A phenylalanine projects from a helix near the N-terminus of Sm protein F from Metakinetoplastina, beside the edge of a β-sheet. Our starting nanobody covers this ring and runs its CDR3 loop along the neighbouring strand.

Target: MDANVPAAFLASLVGNTVHVKSKWGPVYVGTLVSCDPYMNLQLRDAVEKAKQETELGDMLLRNNNVLYIREVPKE

Starting binder: EVQLVESGGRLVRTGGSLRLSCAASGYTVSTSNNGWFRQAPGKEREVVAAIIRIGGTTWYADSVKGRFTISRDNAKNTVYLQMNSLKPEDTAVYYCARILAITIGGYFNEEAMYWGQGTQVTVSS

Structure prediction before any mutation:
């Protein structure tokens, strides 16, 4: 499946704070700990952003629940 | 604000070479993921090459591998695309981009990118 191009971009986000938009609405903000070639994502210190913020700690996000992942630029 | 200005596009003959430049301001190229995209008439914009901030690792689309080289000059805050052995199918508007996000399936998320205005490359037979 060509859908993981470019895998190097995703790997470059490991160790950084990311925003993960889920298909069901919530955004998860946390530190990207790992990713696999299928874009399953492990976060630490994760917070679910919805009407309220909910601390979730360590979590795994399966790729089928993710719309996109983006880094937050430091300004 | 983030700005990207591409230059260097022109008409070249098949087999020729061309270097595109992308002058960036408002961010530091060495600490961001950057890429080159292209869009041929009537086609969707496609990624051509990327340079990853960690280690300067490069990635290329299969259609340009071995012919194109992405690089950067940190002192000038500029990203380059060296294009060799050009073919008519390389004809397109080439865009420099700062890449912040990817979608499920590994495609770049165009809404989370900063783009330049583009530079036209035309490769004649």
């Amino acid at each position: 499946m060509d859908a993981n191009v470019p895998a190097a971009f995703l790997a470059s986000l490991v160790g950084n704070t990311v925003h993960v938009k889920s298909k069901w609405g919530p955004v998860y903000v946390g530190t990207l700990v790992s990713c696999d070639p299928y874009m399953n994502l492990q976060l630490r210190d994760a917070v679910e952003k919805a009407k309220q913020e909910t601390e979730l700690g360590d979590m795994l996000l399966r790729n089928n629940n993710v719309l996109y992942i983006r880094e937050v630029p430091k300004e | 604000e983030v700005q990207l200005v591409e230059s260097g596009g022109r008409l070249v003959r098949t087999g020729g070479s061309l270097r595109l430049s992308c002058a960036a301001s408002g961010y530091t190229v060495s600490t961001s993921n950057n890429g080159w995209f292209r869009q041929a008439p009537g086609k969707e914009r496609e990624v051509v090459a990327a340079i990853i901030r960690i280690g300067g690792t490069t990635w290329y689309a299969d259609s340009v591998k071995g012919r194109f080289t992405i690089s950067r000059d940190n002192a000038k805050n500029t990203v380059y695309l060296q294009m060799n052995s050009l073919k008519p199918e390389d004809t397109a508007v080439y865009y420099c981009a700062r890449i912040l996000a990817i979608t499920i399936g590994g495609y770049f998320n165009e809404e989370a990118m900063y783009w330049g205005q583009g530079t036209q490359v035309t490769v004649s037979s």

All structures and binding outcomes here are computed, not measured. Residues are numbered sequentially along each chain, without an antibody scheme. Each design edits the parent sequence, meaning the best binder so far.

## Design 1

The edits are W59F, A101H and I102V. In CDR2, W59 touches target V5 and P6. In CDR3, A101 meets target R70, while I102 nestles among target F9, L10, M39 and I69, hydrogen-bonding to the I69 backbone.

It seems that these edits are unfavorable to predicted binding. No reliable pose emerges. Two smaller side chains may loosen the packing, or histidine may crowd R70.

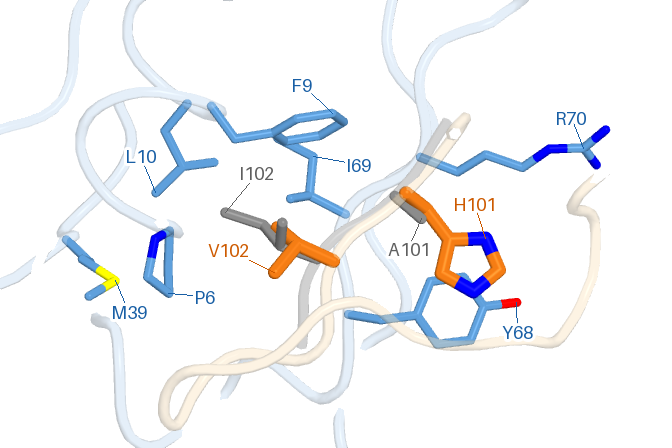
I102V and A101H near target F9, M39 and R70, with old side chains gray, new ones orange and target residues blue. Only one of the repeated predictions is pictured each time, with dashes for its possible hydrogen bonds; the text follows the consensus of the predictions, so the two can differ.

## Design 2

Next come I52E, R98I and T103Y. I52 in CDR2 rests on target A8 and F9. In CDR3, R98 touches target P73, and T103 grazes target M39, L67 and Y68.

Put simply, the binder is predicted to stick less tightly. Its placement is uncertain, but burying a carboxylate against the nonpolar helix face is a plausible cost.

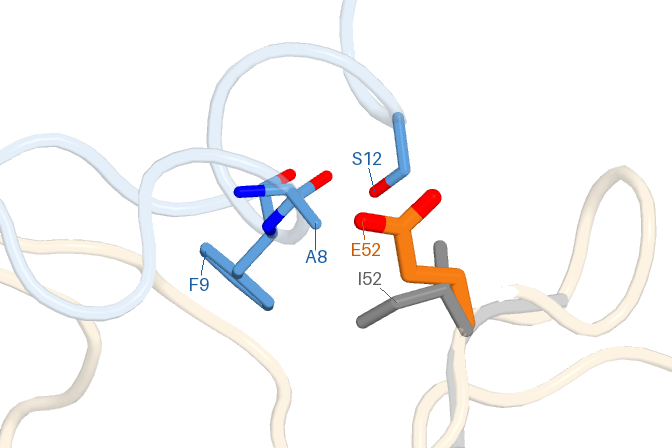
I52E, laid onto the earlier pose, near target A8, F9 and S12.

## Design 3

I99V and Y107N alter CDR3 residues that touch target F9 and A3, respectively.

The model returns essentially unaltered binding, and the parent sequence stays. V99 still reaches F9, although N107 has no lasting partner and binder I52 loses its F9 contact. These small losses appear tolerable.

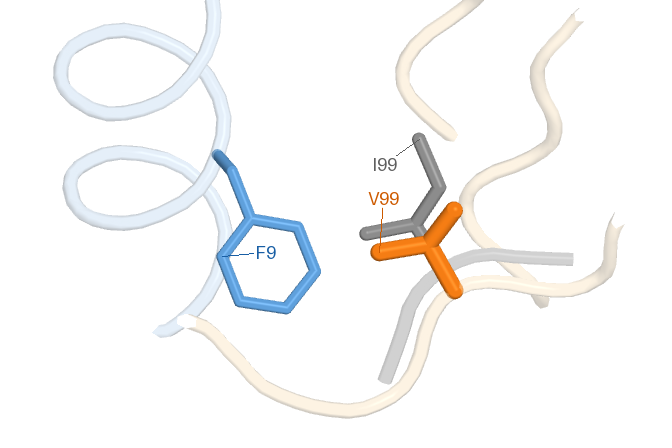
I99V beside target F9.

## Design 4

T57I in CDR2 and A112Y in CDR3 replace residues that make no consistent contact with the target.

On evaluation, this binder is predicted to bind more strongly, and it becomes the parent sequence. I57 rests on target A8, while Y112 lies against target Y68 and R70 and hydrogen-bonds to Y68. Either edit may help by widening the interface.

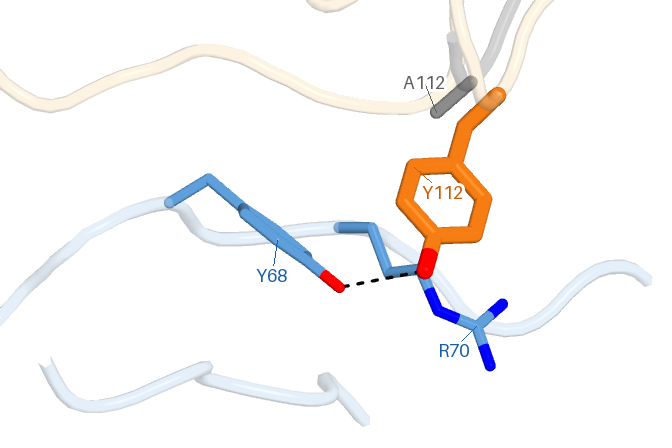
A112Y beside target Y68 and R70.

## Design 5

This design combines I102P, T103S and Y112R. I102 now touches target P6 and F9 and bonds to I69, T103 skims target M39, L67 and Y68, and Y112 holds target Y68 and R70.

Given these edits, the binder is expected to bind far worse, and no dependable pose is found. Proline lacks the amide hydrogen used in strand pairing, and arginine may repel R70. Either could contribute.

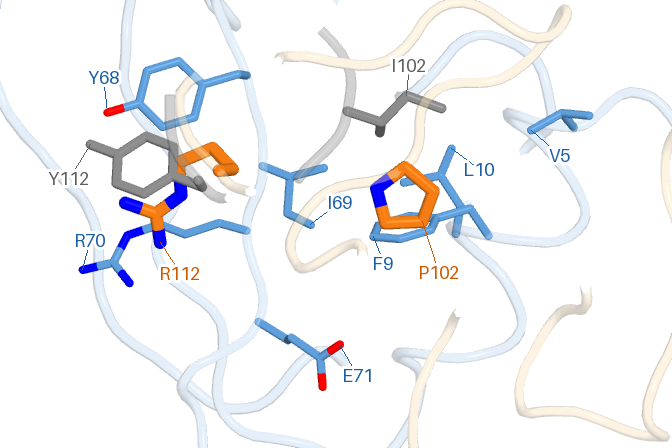
I102P and Y112R, laid onto the earlier pose, near target F9, Y68, I69 and R70.

## Design 6

R98I is paired with I102L. R98 only brushes target P73, while I102 sits against target P6 and F9.

In a word, the prediction is better, and by a wide margin. Both edits are carried forward. L102 keeps the backbone bond to target I69 and reaches P6, F9, L10 and M39, whereas I98 has no stable contact. Elsewhere, binder Y27 and Y114 gain target P73, and W59 gains target M1. Leucine branches farther from the backbone and may fit this hollow better, though its effect is not isolated.

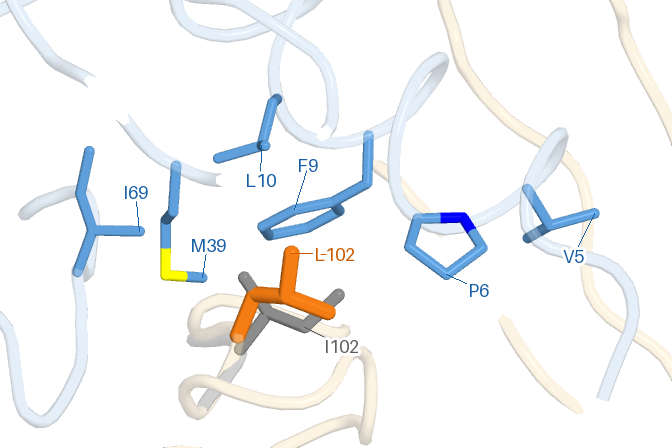
I102L among target P6, F9, L10, M39 and I69.

## Design 7

The edits are I54V, T103D and N109V. I54 in CDR2 touches target S12. In CDR3, T103 grazes target M39, L67 and Y68, and N109 grazes Y68.

It seems that this combination is strongly unfavorable to predicted binding. Without a trustworthy pose, the contacts cannot tell us which edit is responsible.

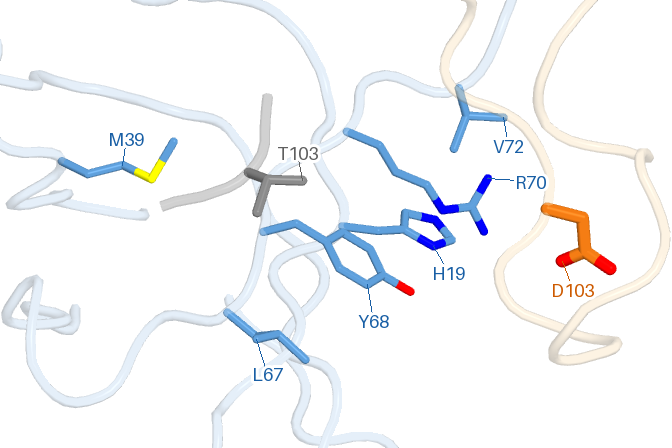
T103D, laid onto the earlier pose, near target M39, L67 and Y68.

## Design 8

Y27L and F108V replace two aromatic rings. Y27 in CDR1 lies on target P73, and F108 in CDR3 on target V5 and F9.

Put simply, the modelled binder sticks much less tightly. No clear pose results. Valine may be too short to cover F9, but losing the ring against P73 could also matter.

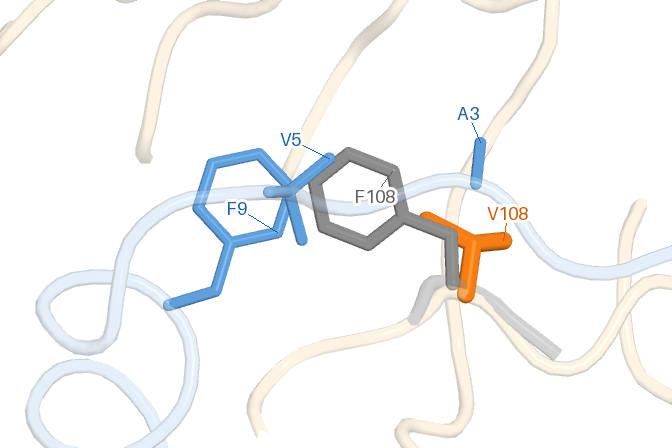
F108V near target A3, V5 and F9.

## Design 9

I104D and G106A both fall in CDR3. I104 contacts target M39, N63 and L67 and pairs with the L67 backbone. G106 lightly touches target M1 and P6.

The model returns severely impaired binding and no settled pose. Aspartate probably pays to shed water in a largely nonpolar site, and alanine may restrict the loop's turn.

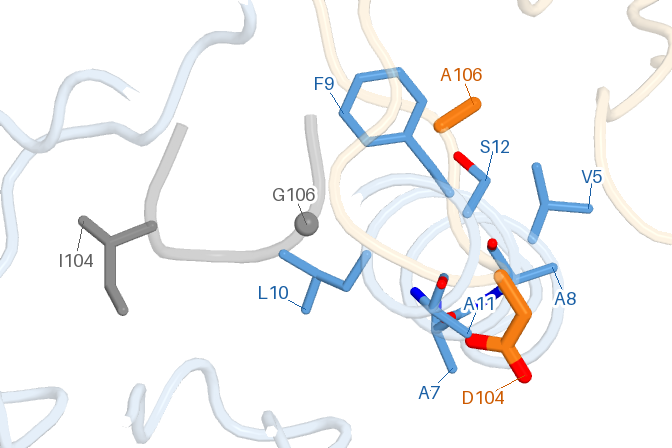
I104D and G106A, laid onto the earlier pose, with target V5, A8, F9 and S12.

## Design 10

T103D, G105N and Y107R edit the same loop. T103 skims target M39, L67 and Y68, and the other two have no regular partner.

Once evaluated, this binder is predicted to bind more strongly than the parent sequence, which it replaces. D103 keeps the same light contacts, N105 and R107 make no steady ones, and binder I104 gains target V66. Direct contacts explain little, so loop shape or electrostatics may be involved.

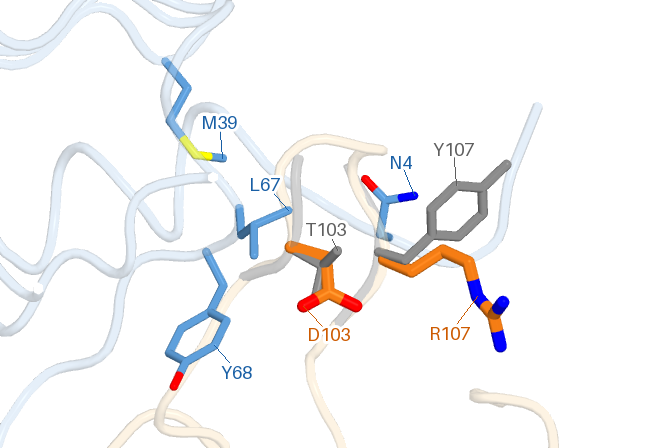
T103D and Y107R with target N4, M39, L67 and Y68.

## Design 11

I98R and E110L change two CDR3 residues that have no persistent hold on the target.

With these edits, the binder is expected to bind about the same, so neither is kept. R98 regains target P73 and L110 stays unengaged, suggesting that this contact adds little.

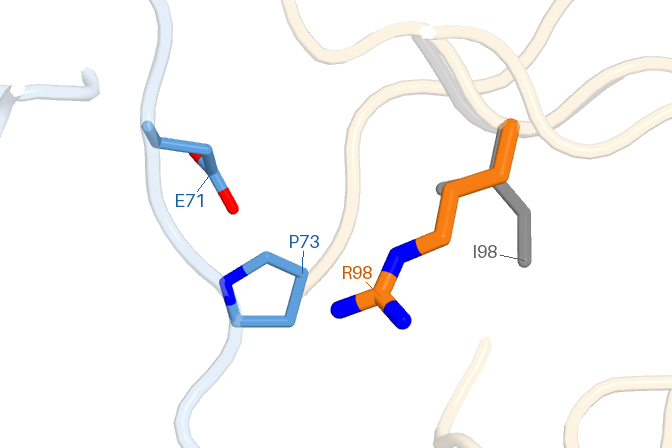
I98R near target E71 and P73.

## Design 12

D103G removes a side chain that grazes target M39, L67 and Y68. R107Y restores tyrosine where arginine has no fixed partner.

The prediction, in a word, is worse, and greatly so. Contacts at both positions are unchanged and do not explain the loss. Glycine may loosen the loop, or the two charges may matter indirectly.

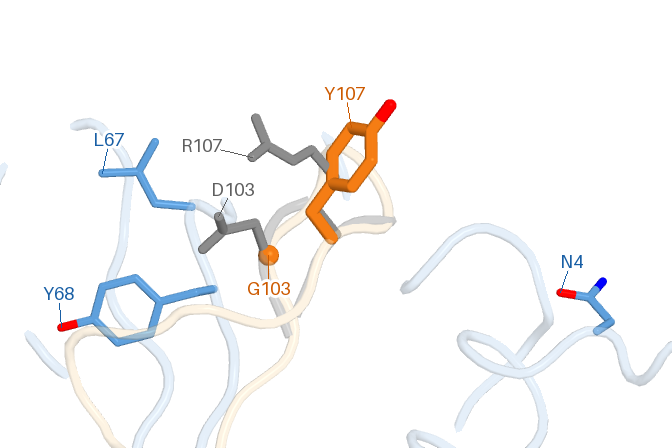
D103G and R107Y with target N4, L67 and Y68.

## Design 13

S32A in CDR1 joins I98R and E110L. None of the old residues touches the target consistently.

It seems that these edits are inconsequential for predicted binding, and the parent sequence stands. Of the three, only R98 finds a partner, target P73. Comparison with design 11 suggests that the serine hydroxyl is dispensable.

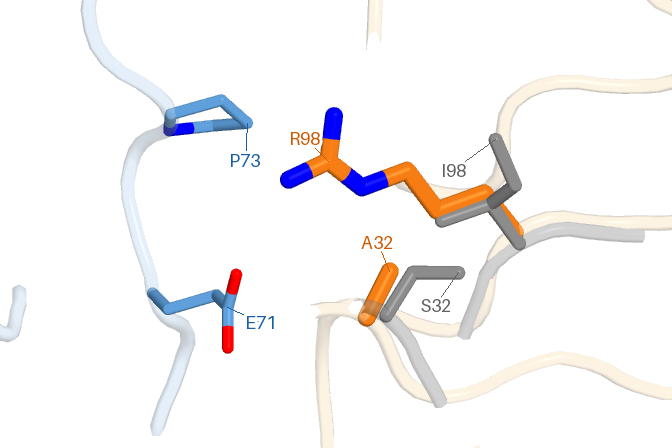
I98R and S32A with target E71 and P73.

## Design 14

The edits are D103S and R107G. D103 brushes target M39, L67 and Y68, while R107 makes no lasting contact.

Put simply, the binder is predicted to stick far less tightly. S103 keeps the light contacts and G107 gains none, so contacts again offer no explanation. As in design 12, both charges disappear together, and their roles cannot be separated.

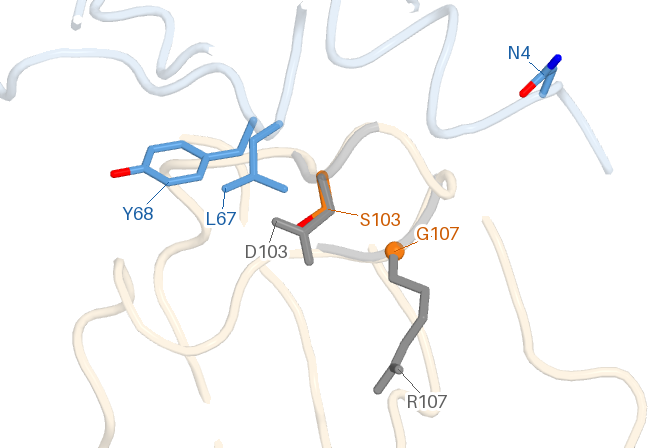
D103S and R107G with target N4, L67 and Y68.

## Design 15

I54V accompanies I104P. I54 rests on target A11 and S12. I104 contacts target M39, N63, V66 and L67 and bonds to the L67 backbone.

The model returns greatly impaired binding. V54 retains only S12, and P104 only touches L67, without the hydrogen bond. Broken strand pairing and lost packing are likely causes, though I54V may contribute.

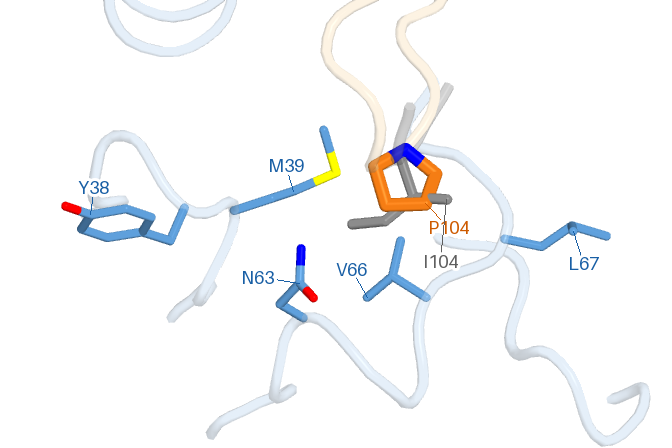
I104P among target M39, N63, V66 and L67.

## Design 16

W59K and Y112Q exchange rings for flexible polar chains. W59 lies against target D2 and V5, and Y112 against target Y68 and R70.

On evaluation, this binder is predicted to bind more weakly than the parent sequence. K59 shifts to target M1 and A8. Q112 still touches both partners, but its hydrogen bond moves from Y68 to R70. Binder V47 and F108 gain target V5 and P6, respectively, yet I52 and F108 lose target F9, and I104 stops packing against target L67. The rings may help seat the whole interface.

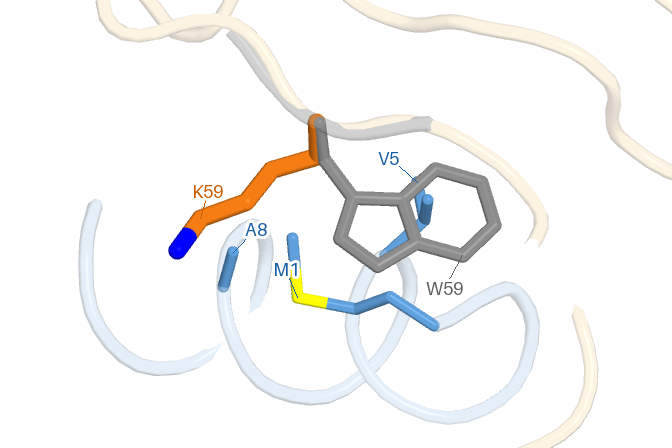
W59K, with the old binder laid onto the new pose, near target M1, V5 and A8.

## What the target wants

The best binder is design 10, carrying T57I, R98I, I102L, T103D, G105N, Y107R and A112Y. Its predicted binding is far better than that of the start, with moderate confidence in the modelled interface.

Final binder: EVQLVESGGRLVRTGGSLRLSCAASGYTVSTSNNGWFRQAPGKEREVVAAIIRIGGITWYADSVKGRFTISRDNAKNTVYLQMNSLKPEDTAVYYCAIILALDINGRFNEEYMYWGQGTQVTVSS

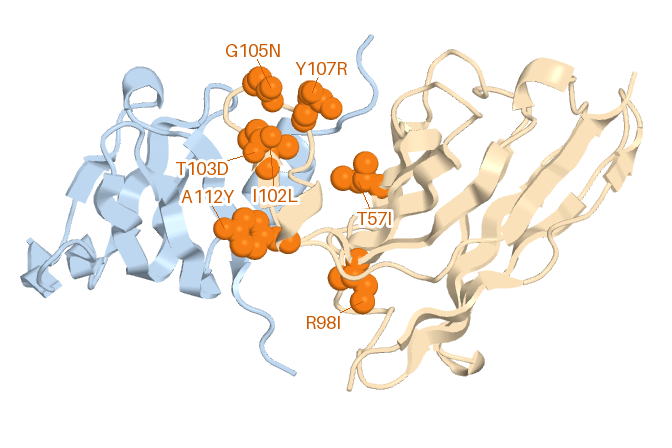
The final complex, with the target pale blue, the binder pale orange and side chains that differ from the start as orange spheres.

The predictions favor a nonpolar collar around target F9, built from binder I52, I99, L102 and F108, with valine tolerated at 99. They also favor a CDR3 whose backbone at 100, 102 and 104 pairs with target E71, I69 and L67, with leucine at 102 and isoleucine at 104. Binder N33 and R53 hydrogen-bond to target S12, and R53 forms a salt bridge with target E71, though neither is varied here.

At the rim, the favored binders have isoleucine at 54 and 57, aromatic rings at 27, 59 and 112, and D103 together with R107. Since edits come in groups, these preferences are inferences. The predictions argue against proline in the paired strand, acidic residues at 52 or 104, smaller side chains at 102 or 108, and removing the charges at 103 and 107 together.